A tryptophan on a glutamate-rich helix marks this site on a sulfurtransferase from Pseudomonadota, the target of a series of nanobody designs. All structures and binding changes described here were predicted by computer, and none was measured experimentally.

Target sequence: MERYMTRQFNIDGKVIETNEQGFLCNLDDWSEAFAEALAKEEGIKLFVDHWELIGYFREYYEEHQKCPTMHTMVVTLGKGKGDQFHDQKAYEQHIYSLFHTDPVHELCKLAGLPMPPPDT

Starting nanobody: QVQLQESGGGLVAAGGSLRLSCAASGNISIFKAMGWYRQAPGKERELVASIDSGGSTNYADSVKGRFTISRDNAKNTVYLAMASLKPEDTAVYYCAAAFMRRLGLRPLPTSKLYYWGQGTQVTVSS

Residues are numbered sequentially along each chain, not by an antibody scheme. At the start, the nanobody's CDR3 laid F99, K112 and L113 against that tryptophan, W51, and Y115 against target V48. It also hydrogen-bonded to target E32 and E59, while CDR1 met target E52 and G80. This nanobody was the initial lead, and each design was built on the current lead and compared with it.

M100R/S111R was predicted to impair binding severely. Binder S111 had hydrogen-bonded to target E32, while M100 only grazed target E59. Arginine might seem a natural match for glutamate, but it may have been too long to replace serine. The design could not be placed reliably on the target, so that remained an inference.

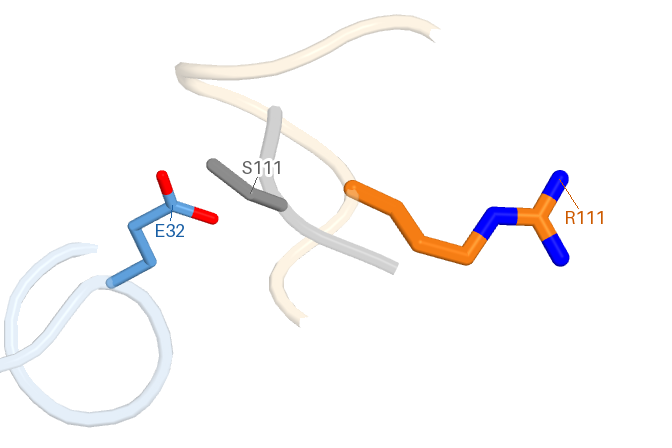
S111R beside target E32, with the old side chain in gray, the new one in orange and the target in blue. Dashes in these pictures mark polar contacts in a single prediction; the text goes by what most predictions agree on, which may be fewer bonds.

I30L/R102L/T110N impaired predicted binding. Binder I30 had rested against target E52, with R102 skimming target E59 and E62, and T110 skimming E32. No dependable binding mode emerged, and either the reshaped side chain at 30 or the loss of positive charge near glutamates could have contributed.

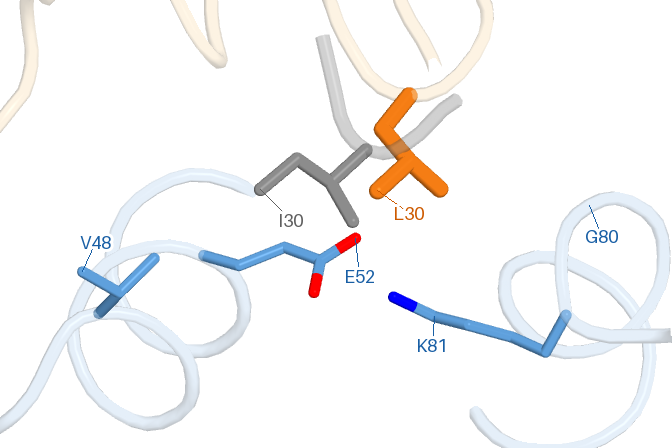
I30L among target V48, E52, G80 and K81.

With M100G/Y114A, binding was also predicted to suffer, and the complex became uncertain. Binder Y114 had no consistent target partner and M100 hardly reached target E59, so lost contacts explained little. Removing two bulky side chains may have loosened CDR3.

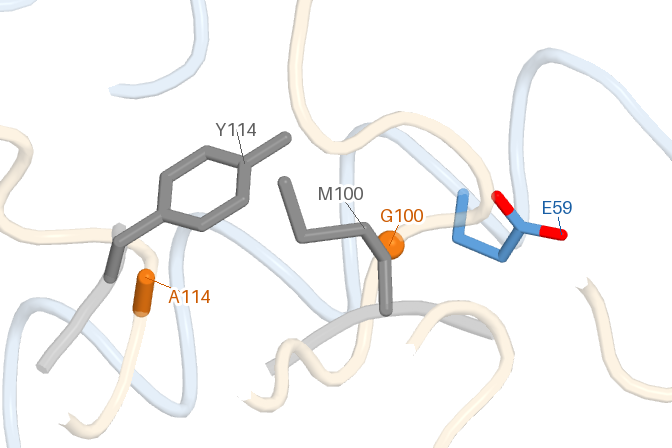
M100G/Y114A, shown with target E59.

S29R/S111R brought a large predicted loss of binding and no reliable placement. It replaced two binder serines that had formed hydrogen bonds, S29 to the backbone of target G80 and S111 to target E32. A second heavy loss involving S111R cast suspicion on that substitution, although it was never tested alone.

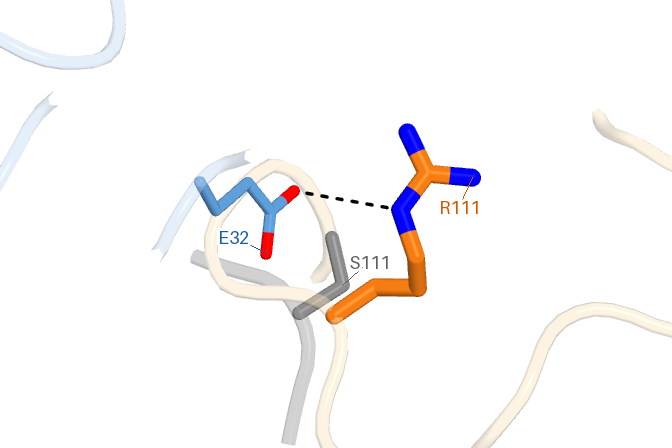
S111R next to target E32.

N27L/Y115W was predicted to impair binding. Binder N27 had only brushed target Q84, whereas Y115 lay against target V48. The larger tryptophan ring may have fitted poorly there, but the new structure was too uncertain to tell.

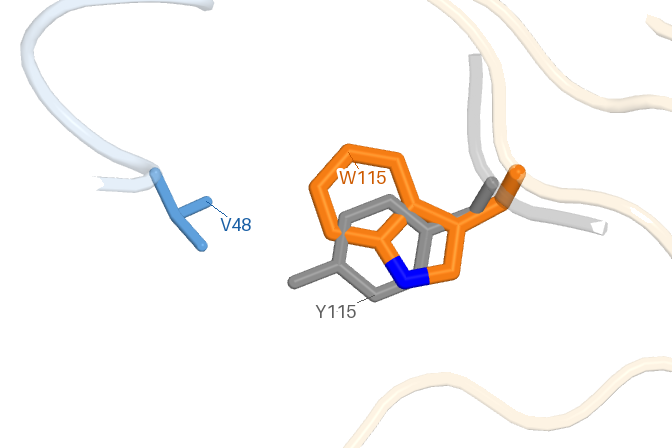
Y115W beside target V48.

For S29F/D52T/M100G, the prediction was weaker binding, without a trustworthy complex. Phenylalanine could not keep the hydrogen bond from binder S29 to target G80, and glycine may have made CDR3 too flexible. Binder D52 had made no lasting target contact. The three effects could not be separated.

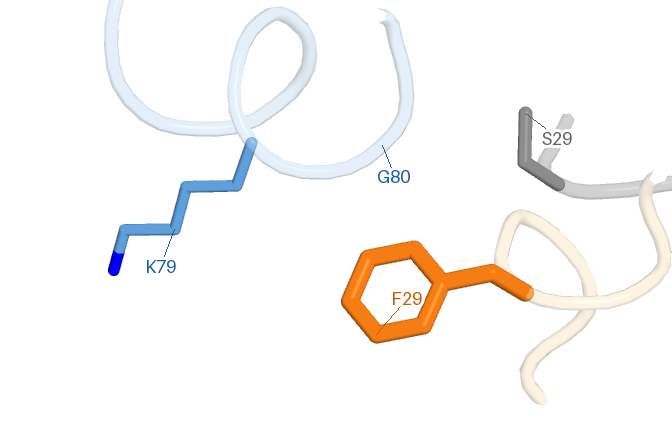
S29F with target K79 and G80.

R101K/T110N left predicted binding essentially unchanged, so the starting nanobody remained the current lead. Binder residue 101 hydrogen-bonded to target E59 through its backbone, which lysine supplied just as arginine had. Binder N110, like the threonine before it, only grazed target E32.

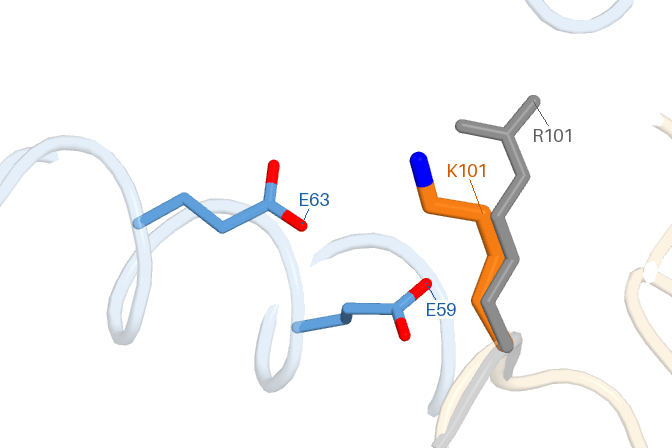
R101K near target E59 and E63.

S29F/K32R was predicted to improve binding and became the current lead. In place of serine's bond to target G80, binder F29 settled against target V48, D49 and E52. Binder R32 reached target E59, where lysine had found no steady partner. The backbones of binder I28 and I30 also gained hydrogen bonds to target K81 and E52, respectively, and F99 met target V48. An aromatic ring can cover both valine and the carbon stems of acidic side chains, which may have helped seat CDR1. However, S29F had also appeared in a losing design, so the accompanying substitutions evidently mattered.

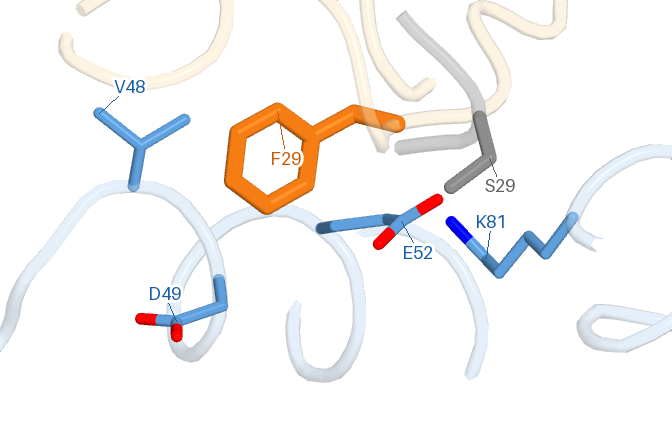
S29F with target V48, D49, E52 and K81, the old binder superimposed on the new pose.

Adding S53N/L108N improved predicted binding greatly, and both substitutions were carried forward. Neither binder position had a steady target contact before or after. Elsewhere, binder I30 came to rest on target E52 and the R102 backbone bonded to target E59, while I28 lost its bond to target K81 and F29 drew away from target V48 and D49. These exchanges did not explain so large a gain, which may have arisen indirectly through loop shape.

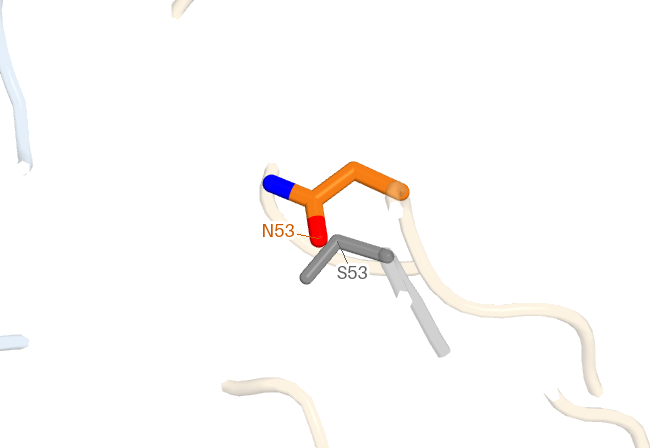
S53N, with no target residue close enough to be drawn.

N53D/M100I/R101K was predicted to improve binding further and took over as the current lead. Binder K101 kept its backbone bond to target E59, leaned on that residue and formed a salt bridge with target E63. I100 touched target E59 less than methionine had, and D53 stayed out of contact. The binder's I28 backbone bonded to target K81 and Q84, and F29 regained target V48. In exchange, I30 stopped packing against target E52, and R32 lost its contact with target Y56 and its salt bridge to E59. The new charge pair plausibly helped, but R101K had formed none in the earlier, neutral design, so it could not take sole credit.

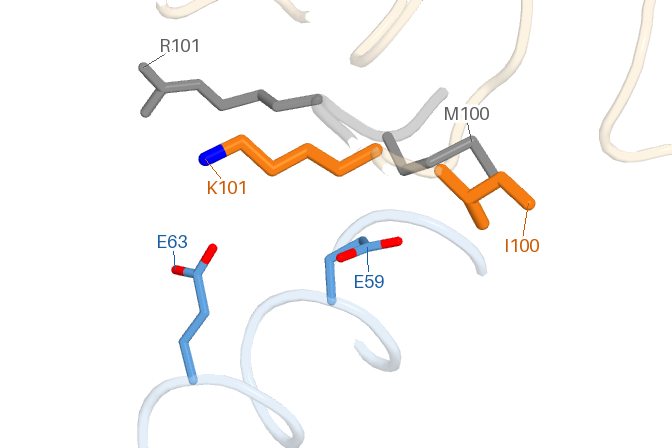
R101K and M100I with target E59 and E63.

F99T/L113V sharply impaired predicted binding, leaving no credible placement. Binder F99 had covered target V48, W51 and E52, and L113 had lain against target E32 and W51. Shortening both side chains probably stripped away much of the hydrophobic packing around the tryptophan.

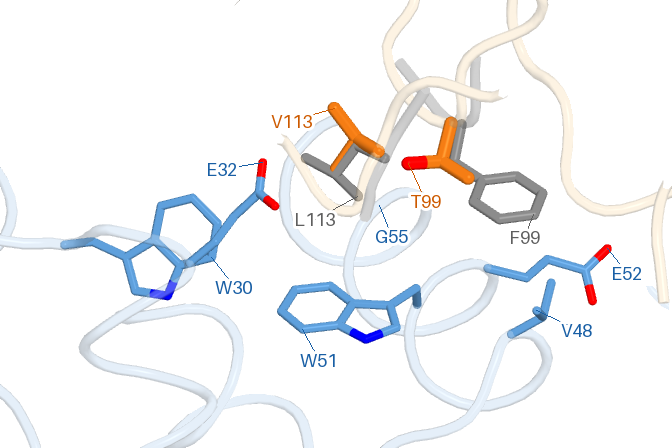
F99T/L113V superimposed on the earlier pose, with target E32, V48, W51 and E52.

A large predicted impairment also followed F99L/K112E. Binder L99 kept phenylalanine's partners, and E112 kept the backbone bond to target E32 and the contact with W51, but its negative charge now sat near target E36. Binder F29 and I30 lost their hold on target E52, and I28 its bond to K81. Gains at binder R32 and I100 did not compensate. Repulsion was a plausible cause, though losing the aromatic ring may also have mattered.

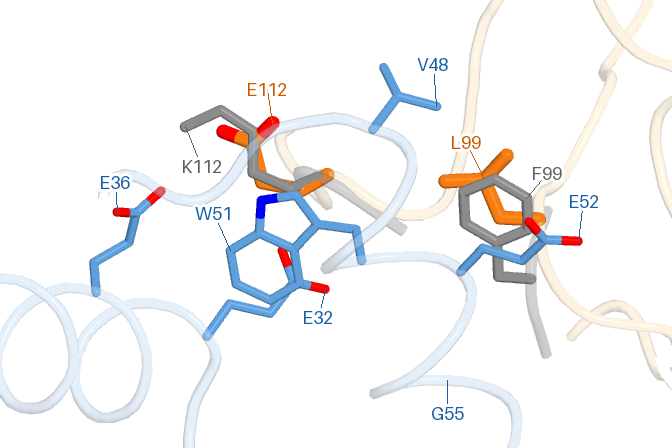
F99L/K112E with target E32, E36, V48, W51 and E52.

F29D/K112L was predicted to impair binding heavily, and its position on the target was unresolved. Aspartate put a negative charge where the binder's ring had met target D49 and E52, while leucine removed a positive charge near target E32 and E36. Both changes probably suited this acidic surface poorly.

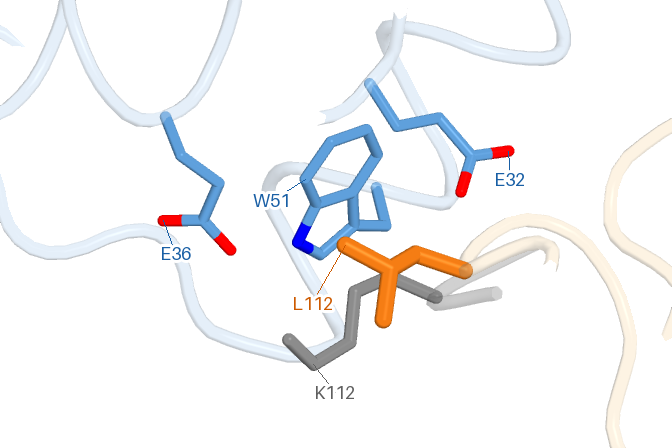
K112L near target E32, E36 and W51.

Predicted binding fell steeply with N27R/R32K/F99W. Binder R27 gained packing against target Q84, but K32 lost arginine's contact with target E59 and its salt bridge to E63. W99 held target W51 and E52 but not V48, and CDR1 lost contact with target D49 and backbone bonds to K81 and E52. Lysine's shorter reach and tryptophan's bulk may each have disturbed the fit.

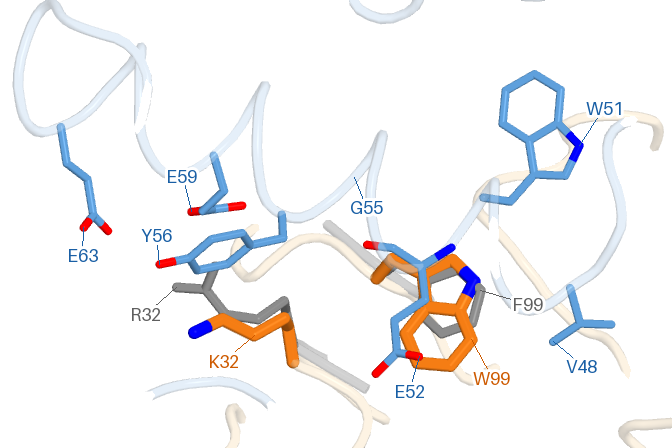
F99W and R32K with target V48, W51, E52, E59 and E63.

I30H/F99K greatly impaired predicted binding and gave no dependable complex. Binder I30 had nestled against target L77 and G80, and F99 against the patch around target W51. Polar or charged replacements were probably costly to bury in those places.

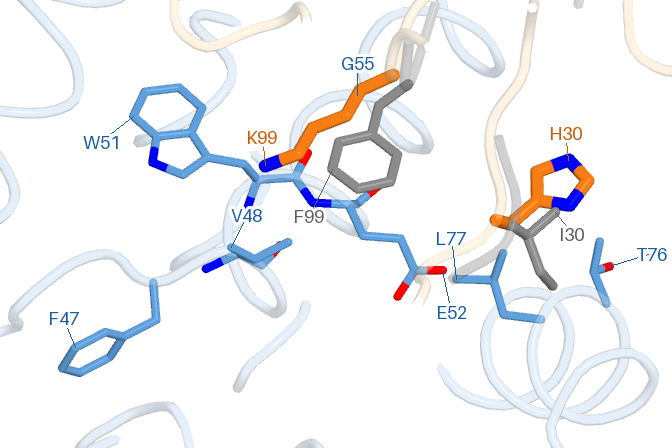
I30H/F99K superimposed on the earlier pose, with target V48, W51, E52 and L77.

I100G/G104N was predicted to impair binding severely. Locally, little changed: binder residue 100 still grazed target E59, and 104 still had no steady partner. Yet binder I28 lost its backbone bond to target Q84, and I30 lost both its bond to target E52 and its packing against L77. Every design with glycine at 100 fared worse, suggesting that a side chain there supported the loops, although that substitution was never isolated.

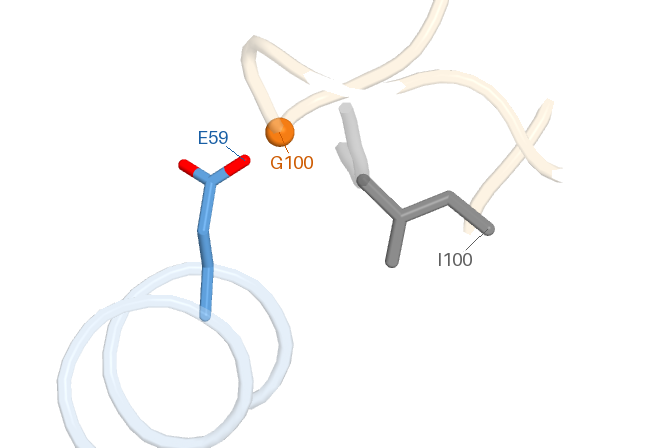
I100G beside target E59.

F29S/K112R weakened predicted binding. Binder R112 kept lysine's contacts and added a salt bridge to target E36 and a hydrogen bond to the backbone of target L46. However, S29 merely brushed target E52, K81 and Q84, and binder R32 and K101 both lost their salt bridges to target E63, with R32 also leaving E59. Losing these and the ring's packing apparently outweighed the new bonds.

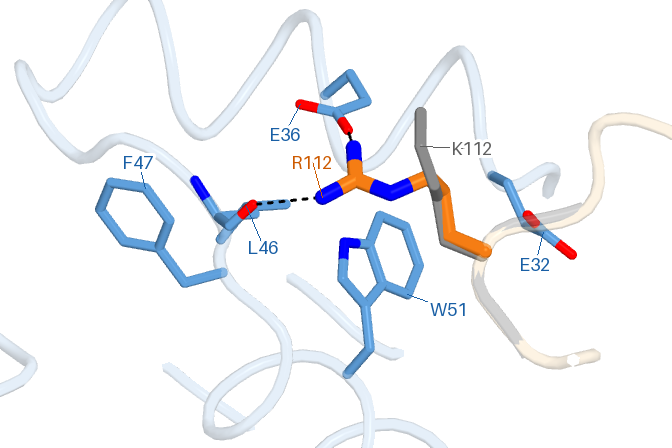
K112R among target E32, E36, L46, F47 and W51.

R32Y/R102Y/S111T was predicted to impair binding greatly, with no reliable placement. The tyrosines removed the binder's positive charges near target E59, including the one that R32 paired with target E63. Threonine kept a hydroxyl for target E32, but its extra methyl group may have crowded that contact.

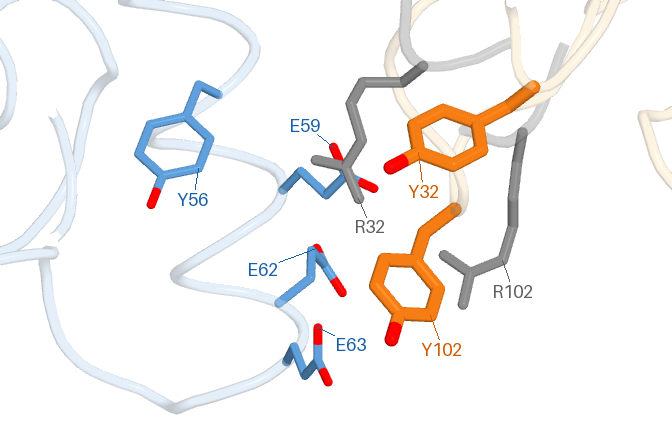
R32Y and R102Y with target Y56, E59, E62 and E63.

The best design overall was therefore the lead produced by N53D/M100I/R101K. It differed from the starting nanobody by S29F/K32R/S53D/M100I/R101K/L108N and was predicted to bind far better, with a confidently modelled interface.

Final nanobody: QVQLQESGGGLVAAGGSLRLSCAASGNIFIFRAMGWYRQAPGKERELVASIDDGGSTNYADSVKGRFTISRDNAKNTVYLAMASLKPEDTAVYYCAAAFIKRLGLRPNPTSKLYYWGQGTQVTVSS

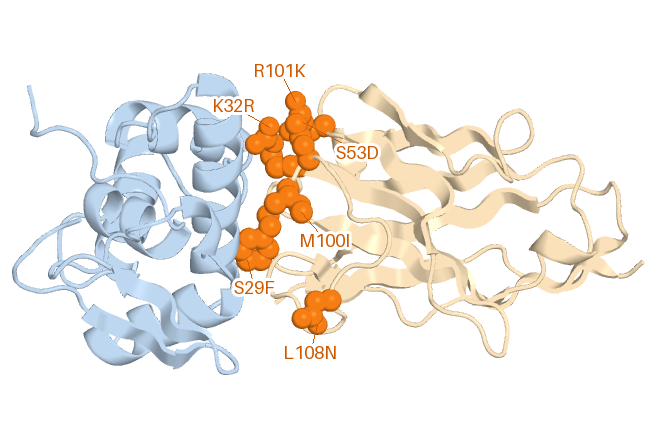
The whole final complex, with the target in pale blue, the binder in pale orange and side chains that differ from the start as orange spheres.

For this target, the predictions favored a hydrophobic center flanked by positive charge. At the center, binder F99, L113 and the long side chain of K112 covered target W51, while F29 and Y115 met target V48 and I30 met L77. On one flank, binder R32 and K101 engaged target E59 and E63, and on the other, the small hydroxyl side chain of S111 bonded to target E32. Backbone hydrogen bonds from binder I28, I30, K101 and K112 completed the interface, and the best design carried polar residues at 53 and 108, outside it. Because substitutions came in groups, the cautions apply as patterns: the predictions disfavored replacing F99 or S111, putting glycine at 100, exchanging F29 for a small polar residue, giving up R32, and bringing acidic side chains close to the target's own.